The target is an HTH rpiR-type domain-containing protein from Bacillales, possibly a single domain of it.

Target sequence: MSICESIKKRFIRLSKGQRRVAQFVLNDPSIVTTKIAAEVGKIAGVSESTVIRFCYAMDFAGYSELQRRMKEDLAYQK

Starting nanobody, numbered sequentially rather than by an antibody scheme: QVQLVESGGGLVQPGRSLRLSCAASGYTFSIDLAAWYRQAPGKQRELVASIFGSDYTIYADSVKGRFTISRDNGKNTVYLQMNSLKPEDTAVYYCNVGSGKYWGQGTQVTVSS

All structures and binding effects here are computed, and none is measured.

## Mutant 1: a glycine in CDR2

G53→L adds a branched side chain at a binder position with no steady target contact. Against the incumbent, the starting design, it likely loses on binding by a wide margin. No reliable pose emerges, and the contacts offer no explanation.

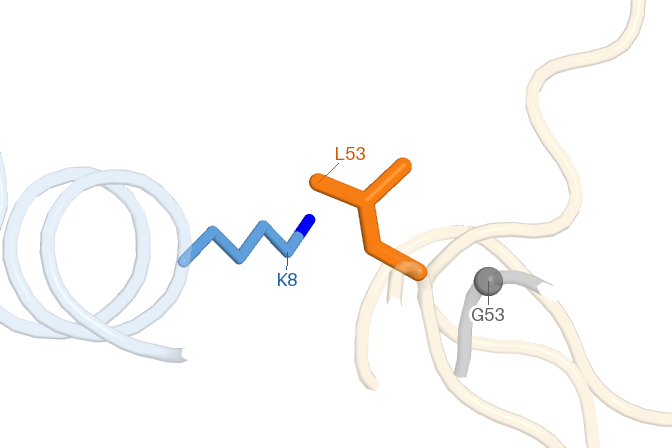
G53→L on the incumbent's pose near target K8, with the old side chain gray, the new one orange and target residues blue. Only one of the repeated predictions is pictured each time, with dashes for its possible hydrogen bonds; the discussion ignores those that don't recur across predictions.

## Mutant 2: three CDR2 side chains

F52→D, Y56→V and I58→V alter the binder's main packing residues. F52 rests on target K8 and F11, and I58 on target Q23 and F24. Y56 covers target F11, I12 and R19 and makes a backbone hydrogen bond to target Q23.

Predicted binding drops sharply, and the binder cannot be placed with confidence. Losing two rings and a methyl group plausibly removes too much nonpolar surface.

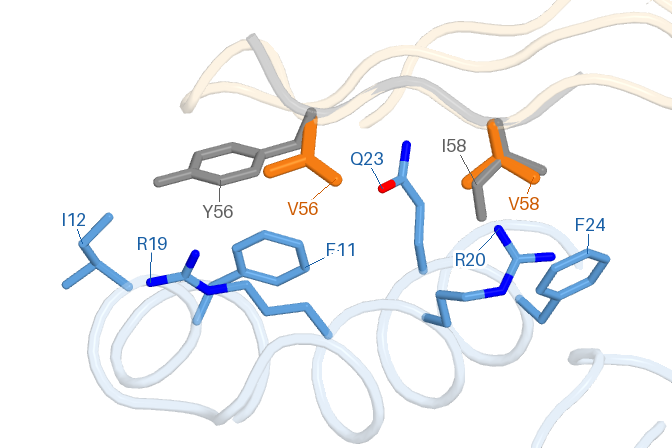
Y56→V and I58→V on the incumbent's pose, with target F11, I12, R19, R20, Q23 and F24.

## Mutant 3: position 56

Y56→T replaces just the ring lying against target F11, I12 and R19. Introducing it decreases predicted affinity and leaves the pose uncertain. Threonine keeps a hydroxyl but is probably too short to cover this patch.

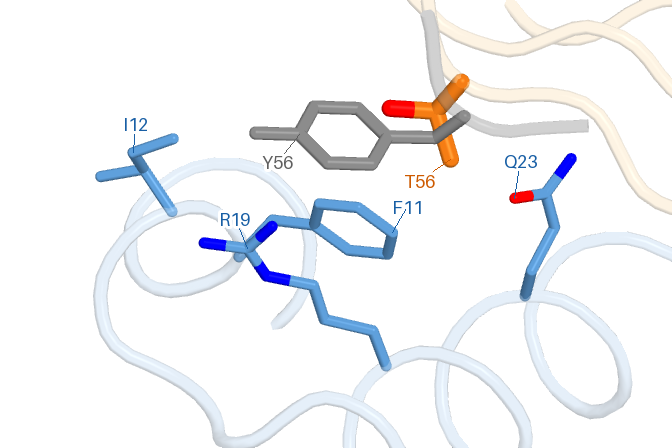
Y56→T with target F11, I12, R19 and Q23.

## Mutant 4: two serines and an isoleucine

S50→R, I58→N and S99→T come together. Binder S50 hydrogen-bonds to target Q23 and N27, and I58 packs beside it on target Q23 and F24. In CDR3, S99 hydrogen-bonds to the backbone of target L26 and touches target P29.

This mutant's affinity probably sinks far below the incumbent's, with no dependable pose. Arginine may crowd a site suited to serine, and asparagine is a poor partner for a phenyl ring, but the effects cannot be separated.

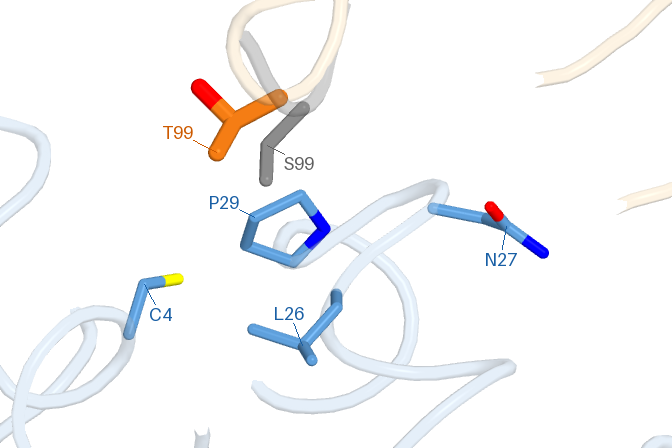
S99→T on the incumbent's pose, with target C4, L26, N27 and P29.

## Mutant 5: position 99

S99→Y puts a ring where the serine meets target L26 and P29. Against the incumbent, it likely ties on binding and is not carried forward. The tyrosine lies against target C4 and L26 and hydrogen-bonds to target E5. These gains seem to offset the lost backbone bond and proline contact, suggesting that the position has room to vary.

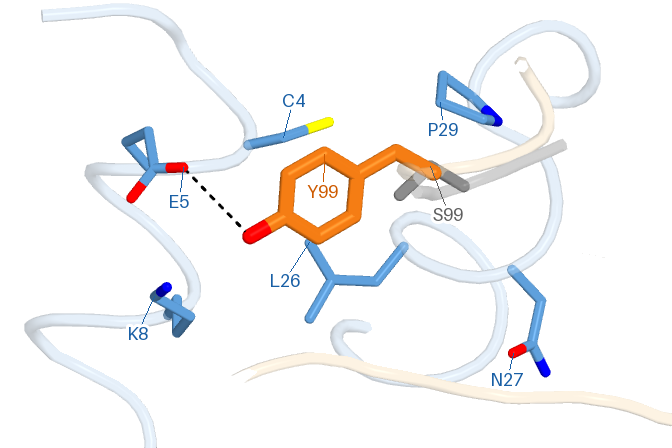
S99→Y with target C4, E5, K8, L26, N27 and P29.

## Mutant 6: all three loops

A35→D, S50→H and S99→L change an alanine that grazes target N27, the serine bonded to target Q23 and N27, and the serine beside target L26 and P29. Modelled binding falls steeply, and no convincing complex forms. Burying a carboxylate near a bulky histidine could disrupt the fit around target N27.

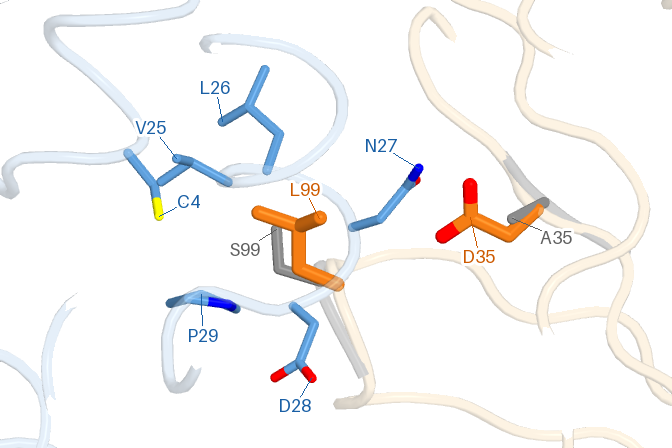
S99→L and A35→D on the incumbent's pose, with target C4 and V25 through P29.

## Mutant 7: two charges and a valine

L33→R, F52→E and S99→V replace binder residues that touch target L26 and N27, K8 and F11, and L26 and P29, respectively. Introducing them greatly decreases predicted affinity, and the docking is unresolved. Although glutamate could pair with target K8, two charges probably substitute badly for nonpolar packing on target F11 and L26.

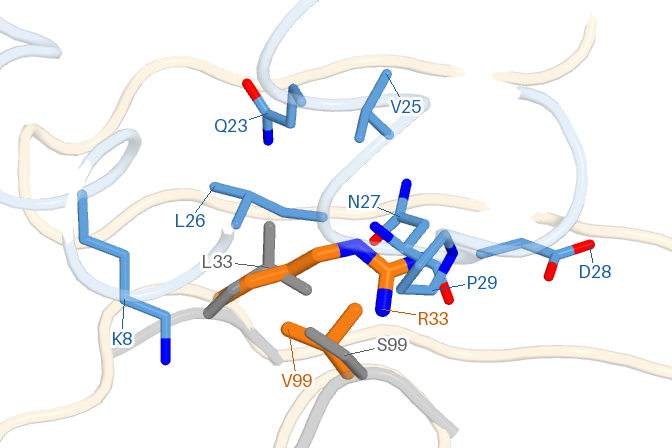
L33→R and S99→V on the incumbent's pose, with target K8, Q23 and V25 through P29.

## Mutant 8: positions 50, 99 and 100

S50→R, S99→Y and G100→M enlarge the serines bonded to target Q23, N27 and L26, and a glycine that brushes target N27. Affinity probably sinks well below the incumbent's, without a trustworthy pose. Since S99→Y alone is tolerated, suspicion falls on the arginine, the methionine or both.

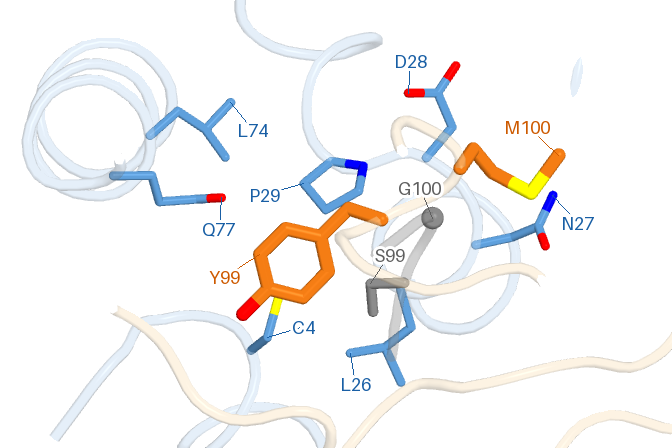
S99→Y and G100→M with target C4, L26 through P29, L74 and Q77.

## Mutant 9: exchanging aromatics

F52→W and Y56→F alter the rings that flank target F11, the first also touching target K8 and the second target I12, R19 and Q23. Against the incumbent, the pair likely loses on binding.

W52 retains both contacts. F56 keeps target F11, R19 and the backbone bond to Q23 but loses I12, while binder Y37 gains a hydrogen bond to the backbone of target N27. Rings appear to preserve the pose, though the larger indole or the missing hydroxyl may worsen the fit.

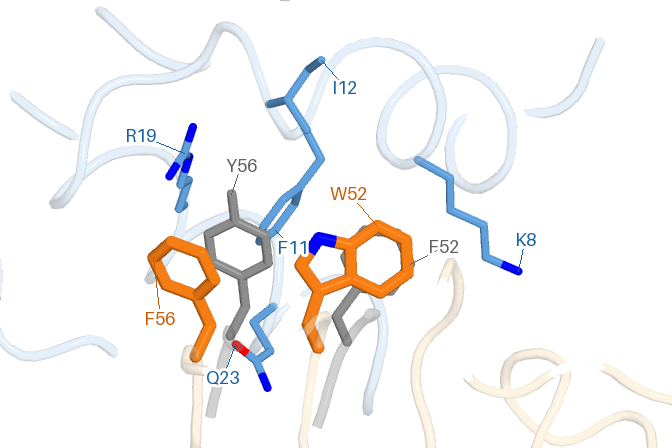
Y56→F and F52→W with target K8, F11, I12, R19 and Q23.

## Mutant 10: small branched residues

Y56→T, I58→V and S99→T change the binder's contacts with target F11, I12 and R19, with Q23 and F24, and with L26 and P29. Computed binding goes down heavily, and the pose is ill defined. The loss exceeds that of Y56→T alone, so one or both companions probably add a cost.

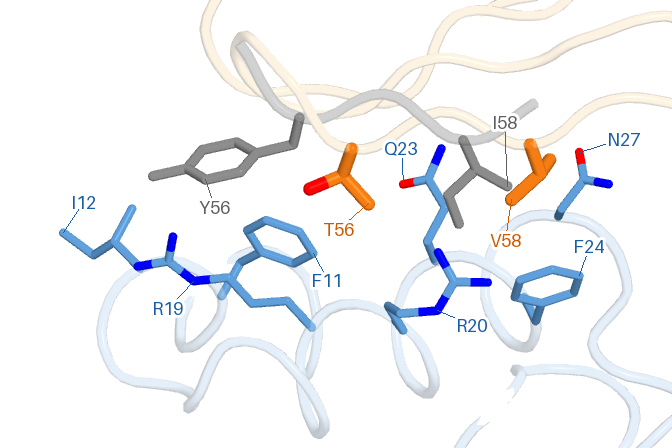
Y56→T and I58→V with target F11, I12, R19, R20, Q23, F24 and N27.

## Mutant 11: positions 35 and 58

A35→G removes a methyl group just reaching target N27, and I58→N makes the partner of target Q23 and F24 polar. Together they markedly decrease predicted affinity, leaving no credible placement. Lost packing on target F24 is a plausible cause, though glycine could also loosen the binder's strand.

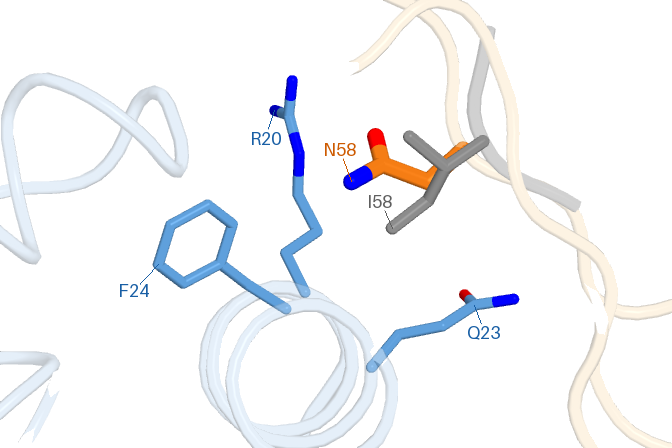
I58→N with target R20, Q23 and F24.

## Mutant 12: a phenylalanine in CDR1

F29→G removes a binder ring that has no steady target contact. Affinity probably rises above the incumbent's, and this mutant takes its place.

G29 makes no lasting contact either, but binder A35 and L47 now pack against target N27, and F52 reaches target L26. The effect looks indirect: a more flexible CDR1 may let neighboring residues settle closer.

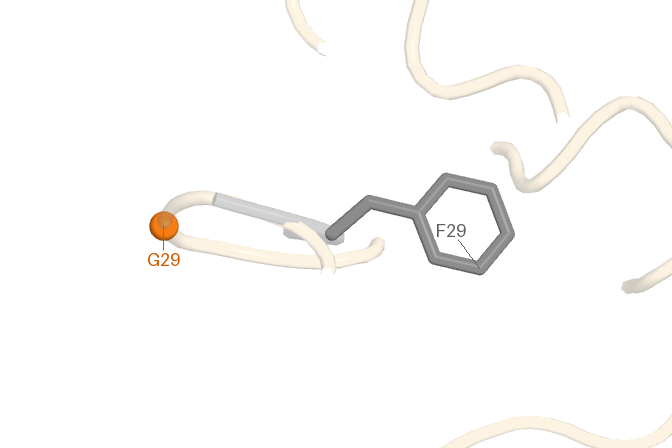
F29→G, with the previous binder laid onto the new pose and no target residue near enough to draw.

## Mutant 13: positions 33, 54 and 57

L33→V shortens the binder's contact with target L26 and N27. With it come S54→K, at a position clear of the target, and T57→I, at one skimming target Q23. Against the incumbent, the trio likely wins on binding, and all three mutations stay.

V33 keeps only target L26, while K54 and I57 remain peripheral. Binder Y37, S99 and W103 gain packing on target N27, C4 and D28, respectively. Binder L47 leaves target N27, and backbone hydrogen bonds from S50 to target Q23 and Y59 to target R20 disappear. The binder seems to shift, with no one mutation demonstrably responsible.

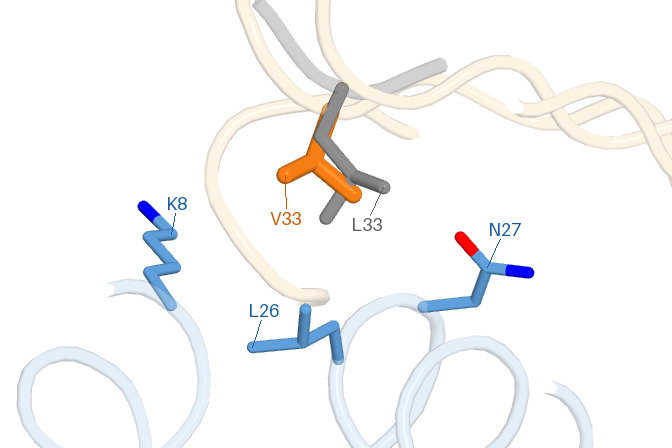
L33→V with target K8, L26 and N27.

## Mutant 14: positions 32, 58 and 100

D32→A removes a salt bridge to target K8, and I58→V trims a side chain resting on target R20, Q23 and F24. G100→F replaces a glycine whose backbone hydrogen-bonds to that of target N27.

Predicted binding goes far down, and no pose is well supported. Lost charge pairing, thinner packing and crowding of the backbone bond could each contribute.

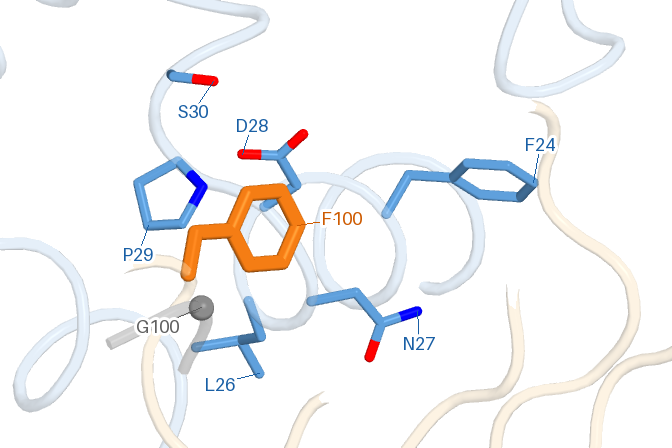
G100→F on the incumbent's pose, with target F24 and L26 through S30.

## Mutant 15: positions 53 and 99

G53→L returns at a position still without steady target contact, alongside S99→E, where the serine now touches target C4. Introducing the pair increases predicted affinity, making this the incumbent.

E99 packs on target C4 and K8 and forms a salt bridge with that lysine, while L53 stays off the target. The added charge pair is an appealing explanation, but S99→E is not tested alone. G53→L is costly in the starting design, so its effect apparently depends on the surrounding sequence.

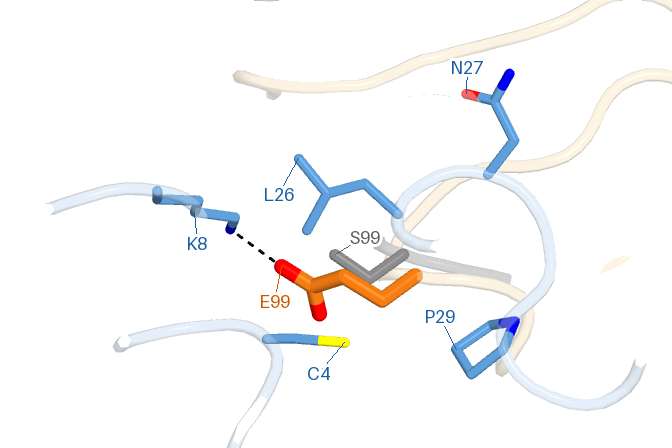
S99→E with target C4, K8, L26, N27 and P29.

## Mutant 16: both CDR2 rings

F52→E and Y56→T remove the binder's two rings from target F11. F52 also contacts target K8, Q23 and L26, while Y56 keeps its backbone bond to target Q23. Affinity probably sinks far below the incumbent's, and the binding mode is unclear. Polar replacements presumably leave the target's hydrophobic patch poorly covered.

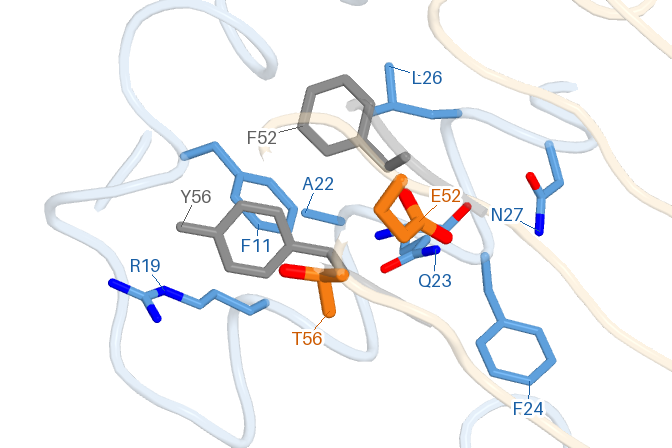
F52→E and Y56→T on the incumbent's pose, with target F11, R19, A22, Q23, F24, L26 and N27.

## Mutant 17: positions 56 and 58

Y56→L and I58→H change the partners of target F11 and F24, both of which also meet target Q23. Against the incumbent, they likely lose badly on binding, yielding no firm pose. Leucine may lack the needed flat face, and histidine may be too polar for isoleucine's place.

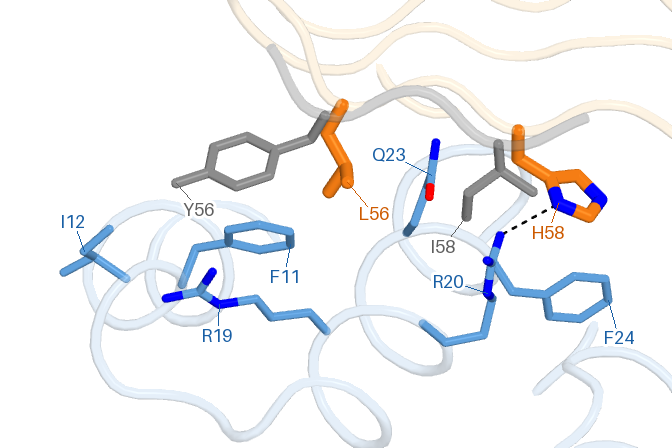
Y56→L and I58→H with target F11, I12, R19, R20, Q23 and F24.

## Mutant 18: polar residues in CDR2

I51→N changes a binder residue at the fringe of target Q23, while Y56→D and I58→Q replace those packing on target F11, Q23 and F24. Modelled binding drops severely, with no assured placement. Polar groups probably suit these aromatic surfaces poorly, and losing I51 may also unsettle the binder's fold.

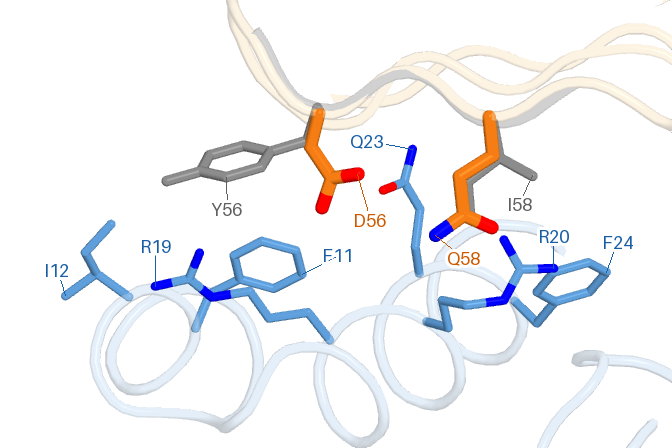
Y56→D and I58→Q on the incumbent's pose, with target F11, I12, R19, R20, Q23 and F24.

## The resulting design

Mutant 15 is the best overall, carrying F29→G, L33→V, G53→L, S54→K, T57→I and S99→E. It has a confidently modelled interface and is predicted to bind far better than the start.

Final sequence: QVQLVESGGGLVQPGRSLRLSCAASGYTGSIDVAAWYRQAPGKQRELVASIFLKDYIIYADSVKGRFTISRDNGKNTVYLQMNSLKPEDTAVYYCNVGEGKYWGQGTQVTVSS

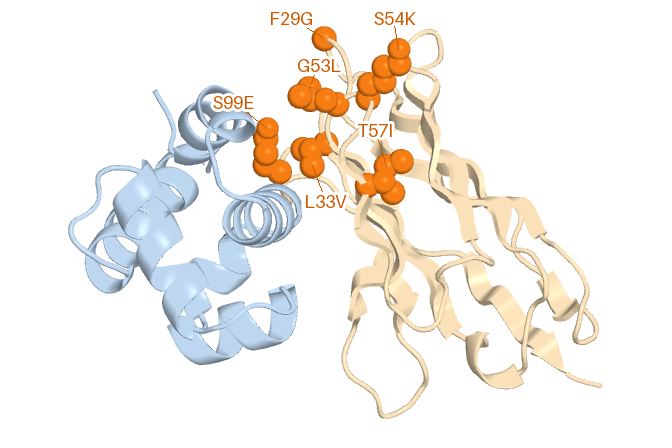
The final complex, with the target pale blue, the binder pale orange and side chains that differ from the start as orange spheres.

## What this target wants

The predictions favor nonpolar cover for target F11, F24 and L26. Binder F52 and Y56 flank the first, I58 and L47 meet the second, and V33 and F52 cover the third. Every mutant altering 52, 56 or 58 fares worse, even with exchanged aromatics, although only Y56→T is isolated.

Around target Q23 and N27, the models favor small binder residues: S50 for hydrogen bonds, A35 for close packing and G100 for a backbone bond. Enlarging them appears risky, though the evidence comes from combined mutations.

The favored charges are complementary, with binder D32 and E99 at target K8 and framework R45 at target D28. Position 99 accepts some variety, and positions away from the contact surface, such as 29, merit exploring. The predictions argue most consistently against shrinking the CDR2 packing residues or making them polar.